# Mutating a nanobody against a DUF2695 domain-containing protein

The target is a bacterial DUF2695 domain-containing protein.

Target sequence: MPSKEEKKRRQTIRKAIVKKQRAQELAQVPISGSDLKDLFAFVDKKLESAGCDHTMRHTLAFLEQRNLAKERIIAWLAEHDGYCDCEVIANVEEHWIEITGDQNA

Starting nanobody, numbered sequentially along the chain: EVQLVESGGGLVQAGGSLRLSCVASGIGANLFFMAWYRQPPGNERDWVATIVGEKTKYADSVKGRFTVSRDNAKNTLYLQMNSLEPEDTATYYCWDVLKMIWGQGTLVTVSS

Co-folded model of the target and the binder:
Amino acid sequence: MPSKEEKKRRQTIRKAIVKKQRAQELAQVPISGSDLKDLFAFVDKKLESAGCDHTMRHTLAFLEQRNLAKERIIAWLAEHDGYCDCEVIANVEEHWIEITGDQNA
Amino acid sequence: EVQLVESGGGLVQAGGSLRLSCVASGIGANLFFMAWYRQPPGNERDWVATIVGEKTKYADSVKGRFTVSRDNAKNTLYLQMNSLEPEDTATYYCWDVLKMIWGQGTLVTVSS
């Protein structure tokens, strides 16, 4: 049975591992945080007014409008289960909140 | 200008297999982000499978039976369809997601 001191040390090690993993994931994001936040807002608004046809039409429109690297960004979105505009909001935005630690609801 | 041409459709008995091809041609053709859709007679077009870079994703109805792949040297996207069911009867389309281009479609009929 581990002591209280050993349990605290293991918890400290786990927190450091999680922090390192988040930093590594942030370094892999191919779009600035501000552009990504704007992407989520743009797509969410477009889905509200025009709906989702299960393609990436709104996401692609945003990326083109800002002259962003489509292939790299689309690959990253798909890596996190964003294969259409709905999934970008449902899955990728959730992942982004998790890795940034930003929970200001 | 990029064009997509599907082929390989036909009549097959339930339980059979078919492989569909989608050949991309024209300047700037590439297969980085591609999808297969199908349209059953009298119904809307349904998503079947997607390939983006090295990642693939499948609709639940075809998972385990269909495999998407590509051969970049031939600019060809494939859909291997095994254990075909009558419900798989549809016109199958390839879709270039980045260029928003559809192919002309190829008809697959699965008889019981």

All structures and outcomes here are computed predictions, with no experimental confirmation.

## Trial 1: T50Y/V52I

Q: Is T50Y/V52I, in CDR2, predicted to strengthen or weaken binding?

A: It is predicted to strengthen it, and becomes the incumbent, the design on which further mutations are made. The starting nanobody has no reliable placement on the target. Now Tyr50 hydrogen-bonds to the backbone of target His54 and Tyr83 and rests against Tyr83, while Ile52 meets target Ala78 and Tyr83. The larger side chains plausibly anchor the loop around that aromatic ring, though their contributions cannot be separated.

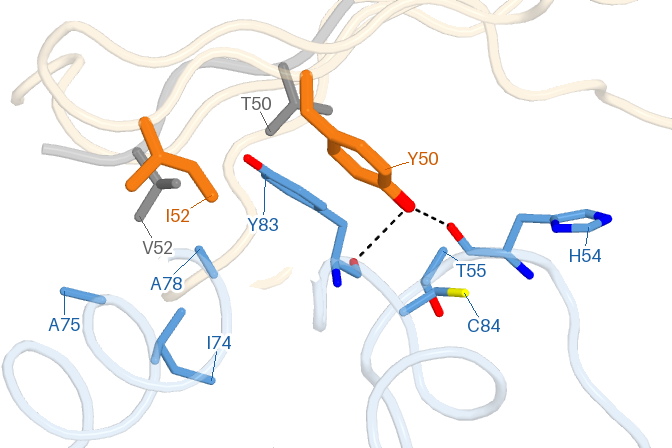
T50Y/V52I near target His54, Ala78 and Tyr83, with old side chains gray, new ones orange and target residues blue. The close-ups each come from a single predicted structure, whose polar contacts are dashed; the discussion ignores those that don't recur across predictions.

## Trial 2: F33R/V97T

Q: What does F33R/V97T do to binding?

A: It is predicted to impair binding greatly. In the incumbent, CDR1 Phe33 lies against target Ile74, and CDR3 Val97 grazes target Met56 and Leu60. The variant cannot be placed confidently, perhaps because polar replacements suit these hydrophobic partners poorly.

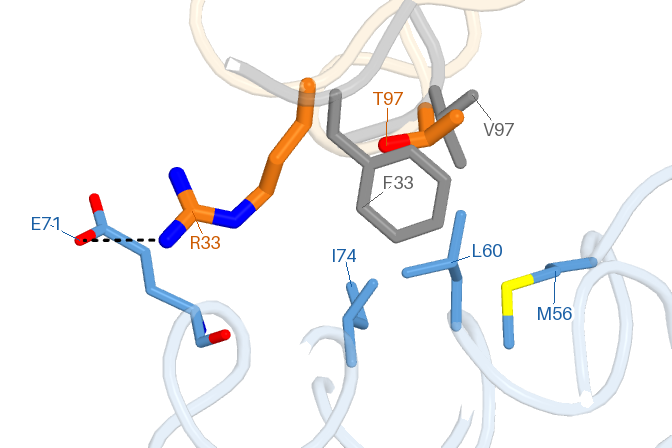
F33R/V97T near target Met56, Leu60 and Ile74.

## Trial 3: F33W/L98W

Q: Is F33W/L98W likely to hurt the interaction?

A: Yes, it likely hurts it badly. The incumbent's Phe33 and CDR3 Leu98 both contact target Ile74, and Leu98 also meets target Glu71. With two tryptophans, no dependable binding mode emerges. They may be too bulky to sit against this helix.

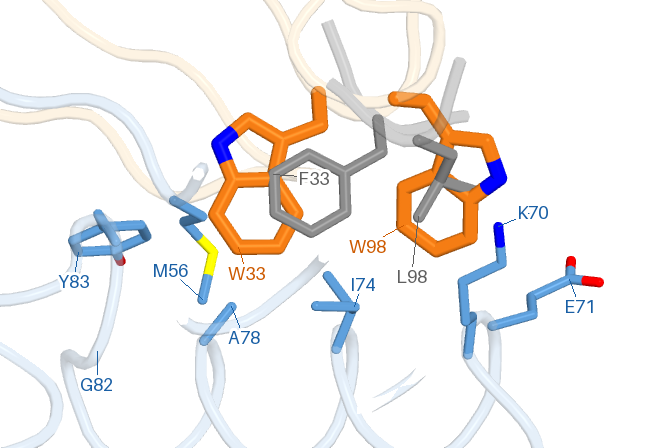
F33W/L98W beside target Glu71 and Ile74.

## Trial 4: Y50Q/K57Y

Q: Is Y50Q/K57Y expected to strengthen or weaken binding?

A: It is expected to weaken it sharply, and the complex becomes uncertain. In the incumbent's CDR2, Tyr50 and Lys57 both lean on target Tyr83, and Lys57 forms a salt bridge with target Glu87. Glutamine lacks the ring and tyrosine lacks the charge, so either loss could matter.

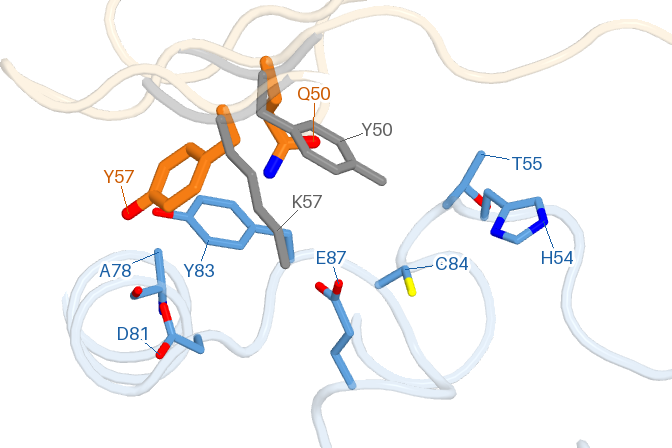
Y50Q/K57Y, laid onto the earlier design's pose, near target His54, Tyr83 and Glu87.

## Trial 5: Y50F/K57W

Q: How does Y50F/K57W affect binding?

A: It severely impairs predicted binding, leaving no trustworthy placement. Phenylalanine keeps the ring of binder Tyr50 but lacks the hydroxyl for hydrogen bonding to the target backbone, while tryptophan cannot form a salt bridge with target Glu87. Aromatic surface alone seems insufficient for this pair.

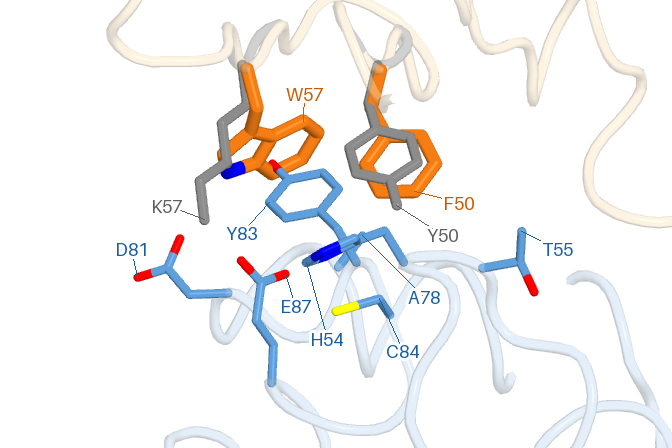
Y50F/K57W, laid onto the earlier design's pose, near target His54, Tyr83 and Glu87.

## Trial 6: K55R

Q: Is K55R likely to harm the interaction?

A: No, the predicted interaction stays about the same, and the incumbent keeps lysine. CDR2 Lys55 only brushes target Glu79 and Tyr83. Arg55 forms a salt bridge with target Asp81, hydrogen-bonds to target Tyr83 and the Ala78 backbone, and lies along target Ala78 and Glu79. These richer contacts do not explain the lack of gain.

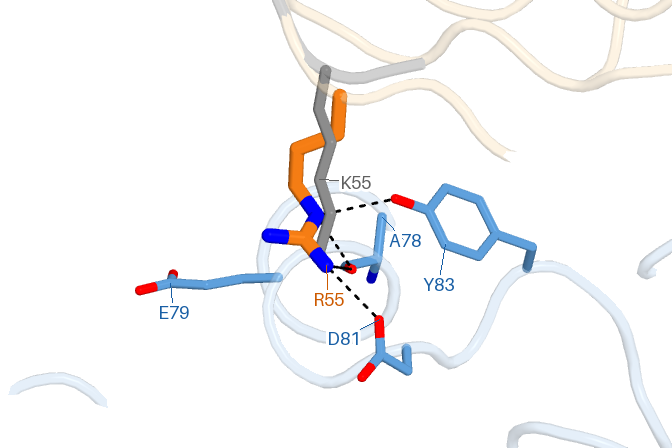
K55R among target Ala78, Glu79, Asp81 and Tyr83.

## Trial 7: Y50V/K55Y

Q: Does Y50V/K55Y strengthen or weaken predicted binding?

A: It is predicted to weaken it greatly, with no reliable docking. Valine has neither the reach nor the hydroxyl that binder Tyr50 offers target His54 and Tyr83. Binder Lys55 makes only light contact, so Y50V is the likelier cause, though it is not tested alone.

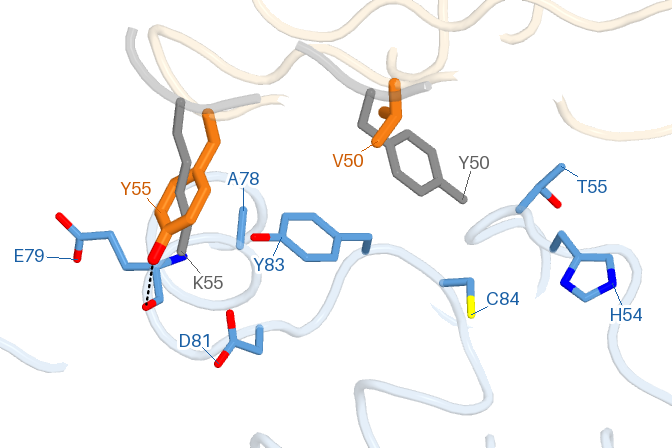
Y50V/K55Y near target His54, Glu79 and Tyr83.

## Trial 8: K57I

Q: What does K57I do to binding?

A: It impairs modelled binding and leaves the nanobody's position uncertain. Isoleucine could in principle still cover target Tyr83, but it cannot replace the salt bridge from binder Lys57 to target Glu87. This single mutation suggests that lysine's charge or reach matters.

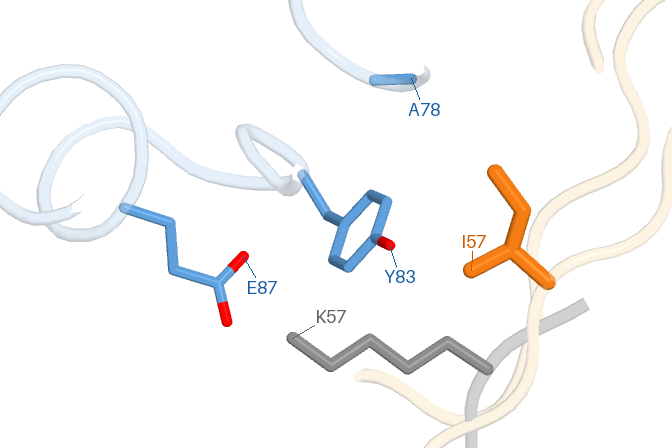
K57I near target Ala78, Tyr83 and Glu87.

## Trial 9: Y50R

Q: Is Y50R likely to hurt the interaction?

A: Yes, the predicted damage is large, and no convincing complex forms. Arginine can donate hydrogen bonds, but apparently cannot copy how binder Tyr50 sets a rigid ring against target Tyr83 while reaching the target backbone.

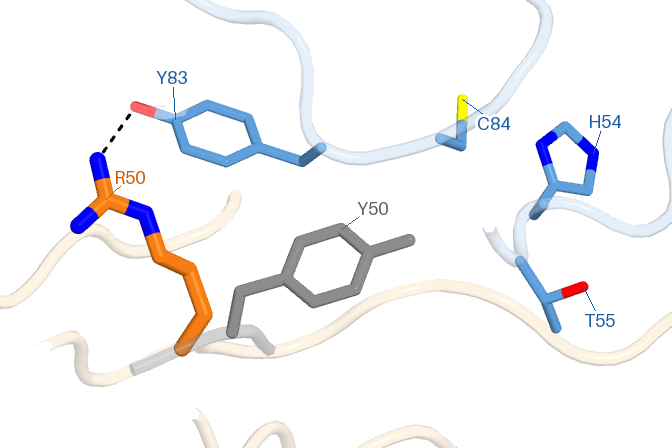
Y50R beside target His54, Thr55, Tyr83 and Cys84.

## Trial 10: V97L/L98Q

Q: Is V97L/L98Q predicted to strengthen or weaken binding?

A: It is predicted to weaken it, and the placement becomes doubtful. Binder Val97 only skims target Met56 and Leu60, whereas Leu98 sits against target Glu71 and Ile74. Polar glutamine may cover that helix less well, although the larger Leu97 could also contribute.

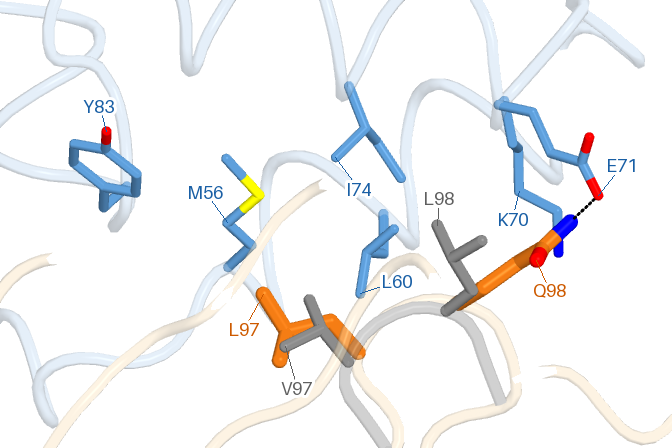
V97L/L98Q near target Met56, Leu60, Glu71 and Ile74.

## Trial 11: K57V

Q: How does K57V change binding?

A: It is expected to impair binding, with no well-defined complex. Valine is short and neutral, where binder Lys57 runs along target Tyr83 and pairs with target Glu87. As with isoleucine, the result points to a need for length or positive charge.

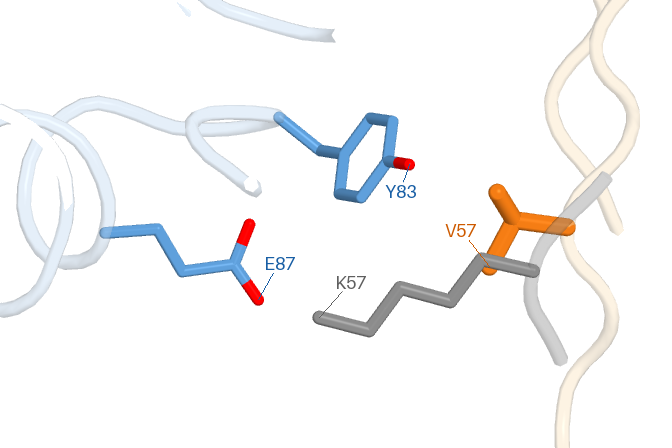
K57V beside target Tyr83 and Glu87.

## Trial 12: G53L

Q: Is G53L likely to hurt the interaction?

A: No, it is predicted to help, and joins T50Y/V52I in the incumbent. CDR2 Gly53 has no consistent target contact, while Leu53 reaches Ala75 on a target helix. The added hydrophobic contact may outweigh the loss of binder Tyr50's hydrogen bond to the backbone of target Tyr83.

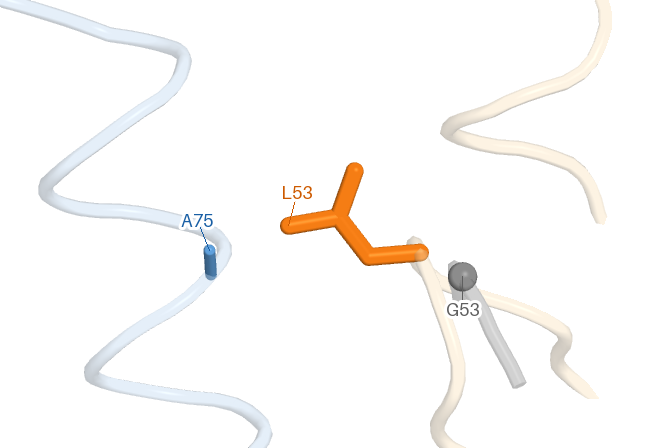
G53L beside target Ala75.

## Trial 13: Y50L/V97W

Q: Is Y50L/V97W expected to strengthen or weaken binding?

A: It is expected to weaken it greatly. Binder Leu50 still meets target Tyr83 but loses the hydrogen bond to target His54. Trp97 presses on target Met56, Ile74 and Tyr83, where valine makes only glancing contacts.

Binder Leu98 gains a backbone hydrogen bond to target Lys70 but leaves target Ile74, while binder Phe33 and Met100 lose target Ala75 and Arg57, respectively. The tryptophan may displace its neighbours, compounding the loss of tyrosine.

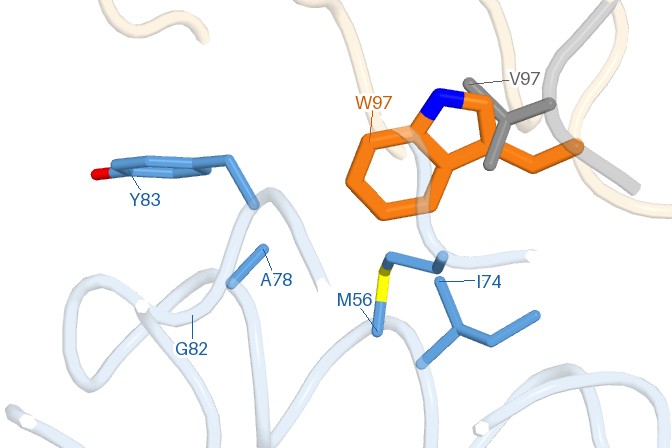
V97W among target Met56, Ile74 and Tyr83.

## Trial 14: W95N/V97I

Q: What does W95N/V97I do to binding?

A: It enhances predicted binding, and both CDR3 mutations enter the incumbent. Trp95 rests on target Thr55, whereas Asn95 has no lasting target contact, and Ile97, like valine, only grazes target Met56 and Leu60. The benefit may be indirect: binder Trp102 now meets target Thr55, and binder Lys57 gains a salt bridge with target Asp81. Neither mutation can be credited alone.

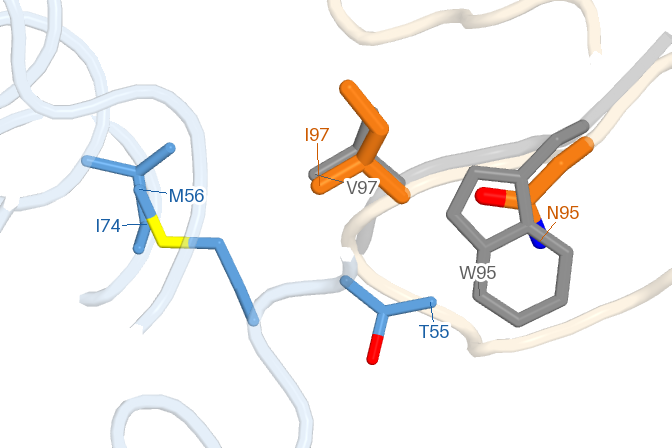
W95N/V97I near target Thr55, Met56 and Ile74.

## Trial 15: Y50T/M100R

Q: Is Y50T/M100R likely to harm the interaction?

A: Yes, it is predicted to harm it. Binder Thr50 touches target Tyr83 but lacks tyrosine's hydrogen bond to target His54. CDR3 Met100 lies against target Arg57 and Leu60; Arg100 keeps Leu60 and forms a salt bridge with target Glu64. Binder Leu98 also gains packing and a backbone hydrogen bond with target Lys70, but these additions apparently fail to offset the losses.

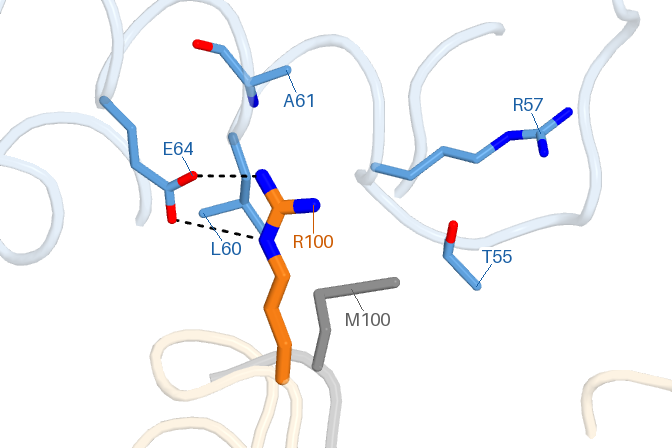
M100R near target Arg57, Leu60 and Glu64.

## Trial 16: Y50T/M100Q

Q: Is Y50T/M100Q predicted to strengthen or weaken binding?

A: It is predicted to weaken it. Binder Thr50 again keeps target Tyr83 without the hydrogen bond to target His54, and Gln100 keeps target Leu60 but not Arg57. Y50T is a plausible shared cause in these two trials, but both also remove binder Met100.

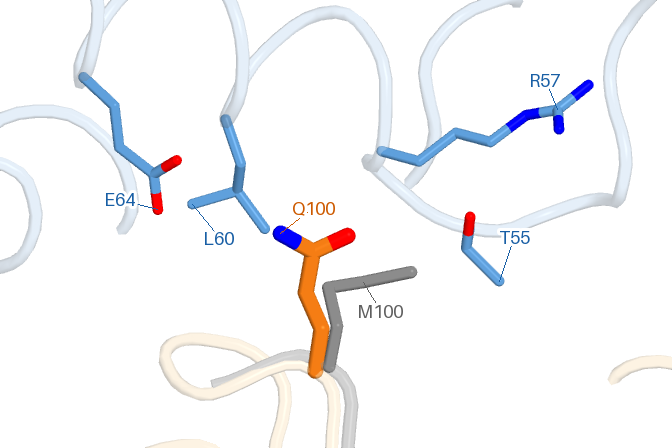
M100Q near target Arg57, Leu60 and Glu64.

## The final design: T50Y/V52I/G53L/W95N/V97I

The overall best design comes from trial 14. It has a confidently modelled interface and is predicted to bind far better than the start.

Final sequence: EVQLVESGGGLVQAGGSLRLSCVASGIGANLFFMAWYRQPPGNERDWVAYIILEKTKYADSVKGRFTVSRDNAKNTLYLQMNSLEPEDTATYYCNDILKMIWGQGTLVTVSS

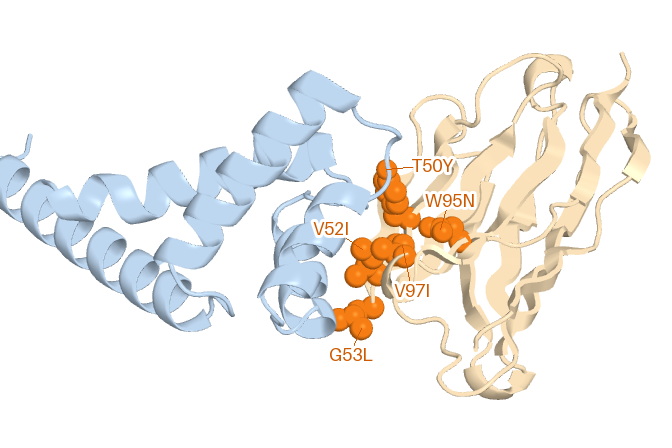
The final complex, with the target pale blue, the binder pale orange and side chains that differ from the start as orange spheres.

## What this target wants from a binder

The predictions favor a CDR2 gathered around target Tyr83. Binder Tyr50 supplies a ring and a hydrogen bond to the backbone of target His54, Ile52 adds hydrophobic contact, and the long, positive Lys57 pairs with target Asp81 and Glu87. Binder position 55 accepts lysine or arginine. Leucine is favored over glycine at 53, although its contact with target Ala75 is not evident in the final model.

Against the target helices, the favored binder side chains are hydrophobic: Phe33 and Leu98 on target Glu71 and Ile74, and Met100 on target Arg57 and Leu60. The nanobody's framework aromatics Tyr37, Trp47 and Trp102 cover the target loop at His54 and Thr55, and binder Asn95 and Ile97 are favored as a pair.

Above all, the predictions argue against replacing binder Tyr50 or Lys57. On the weaker evidence of paired mutations, they also disfavor polar residues or tryptophan at binder positions 33, 97 and 98.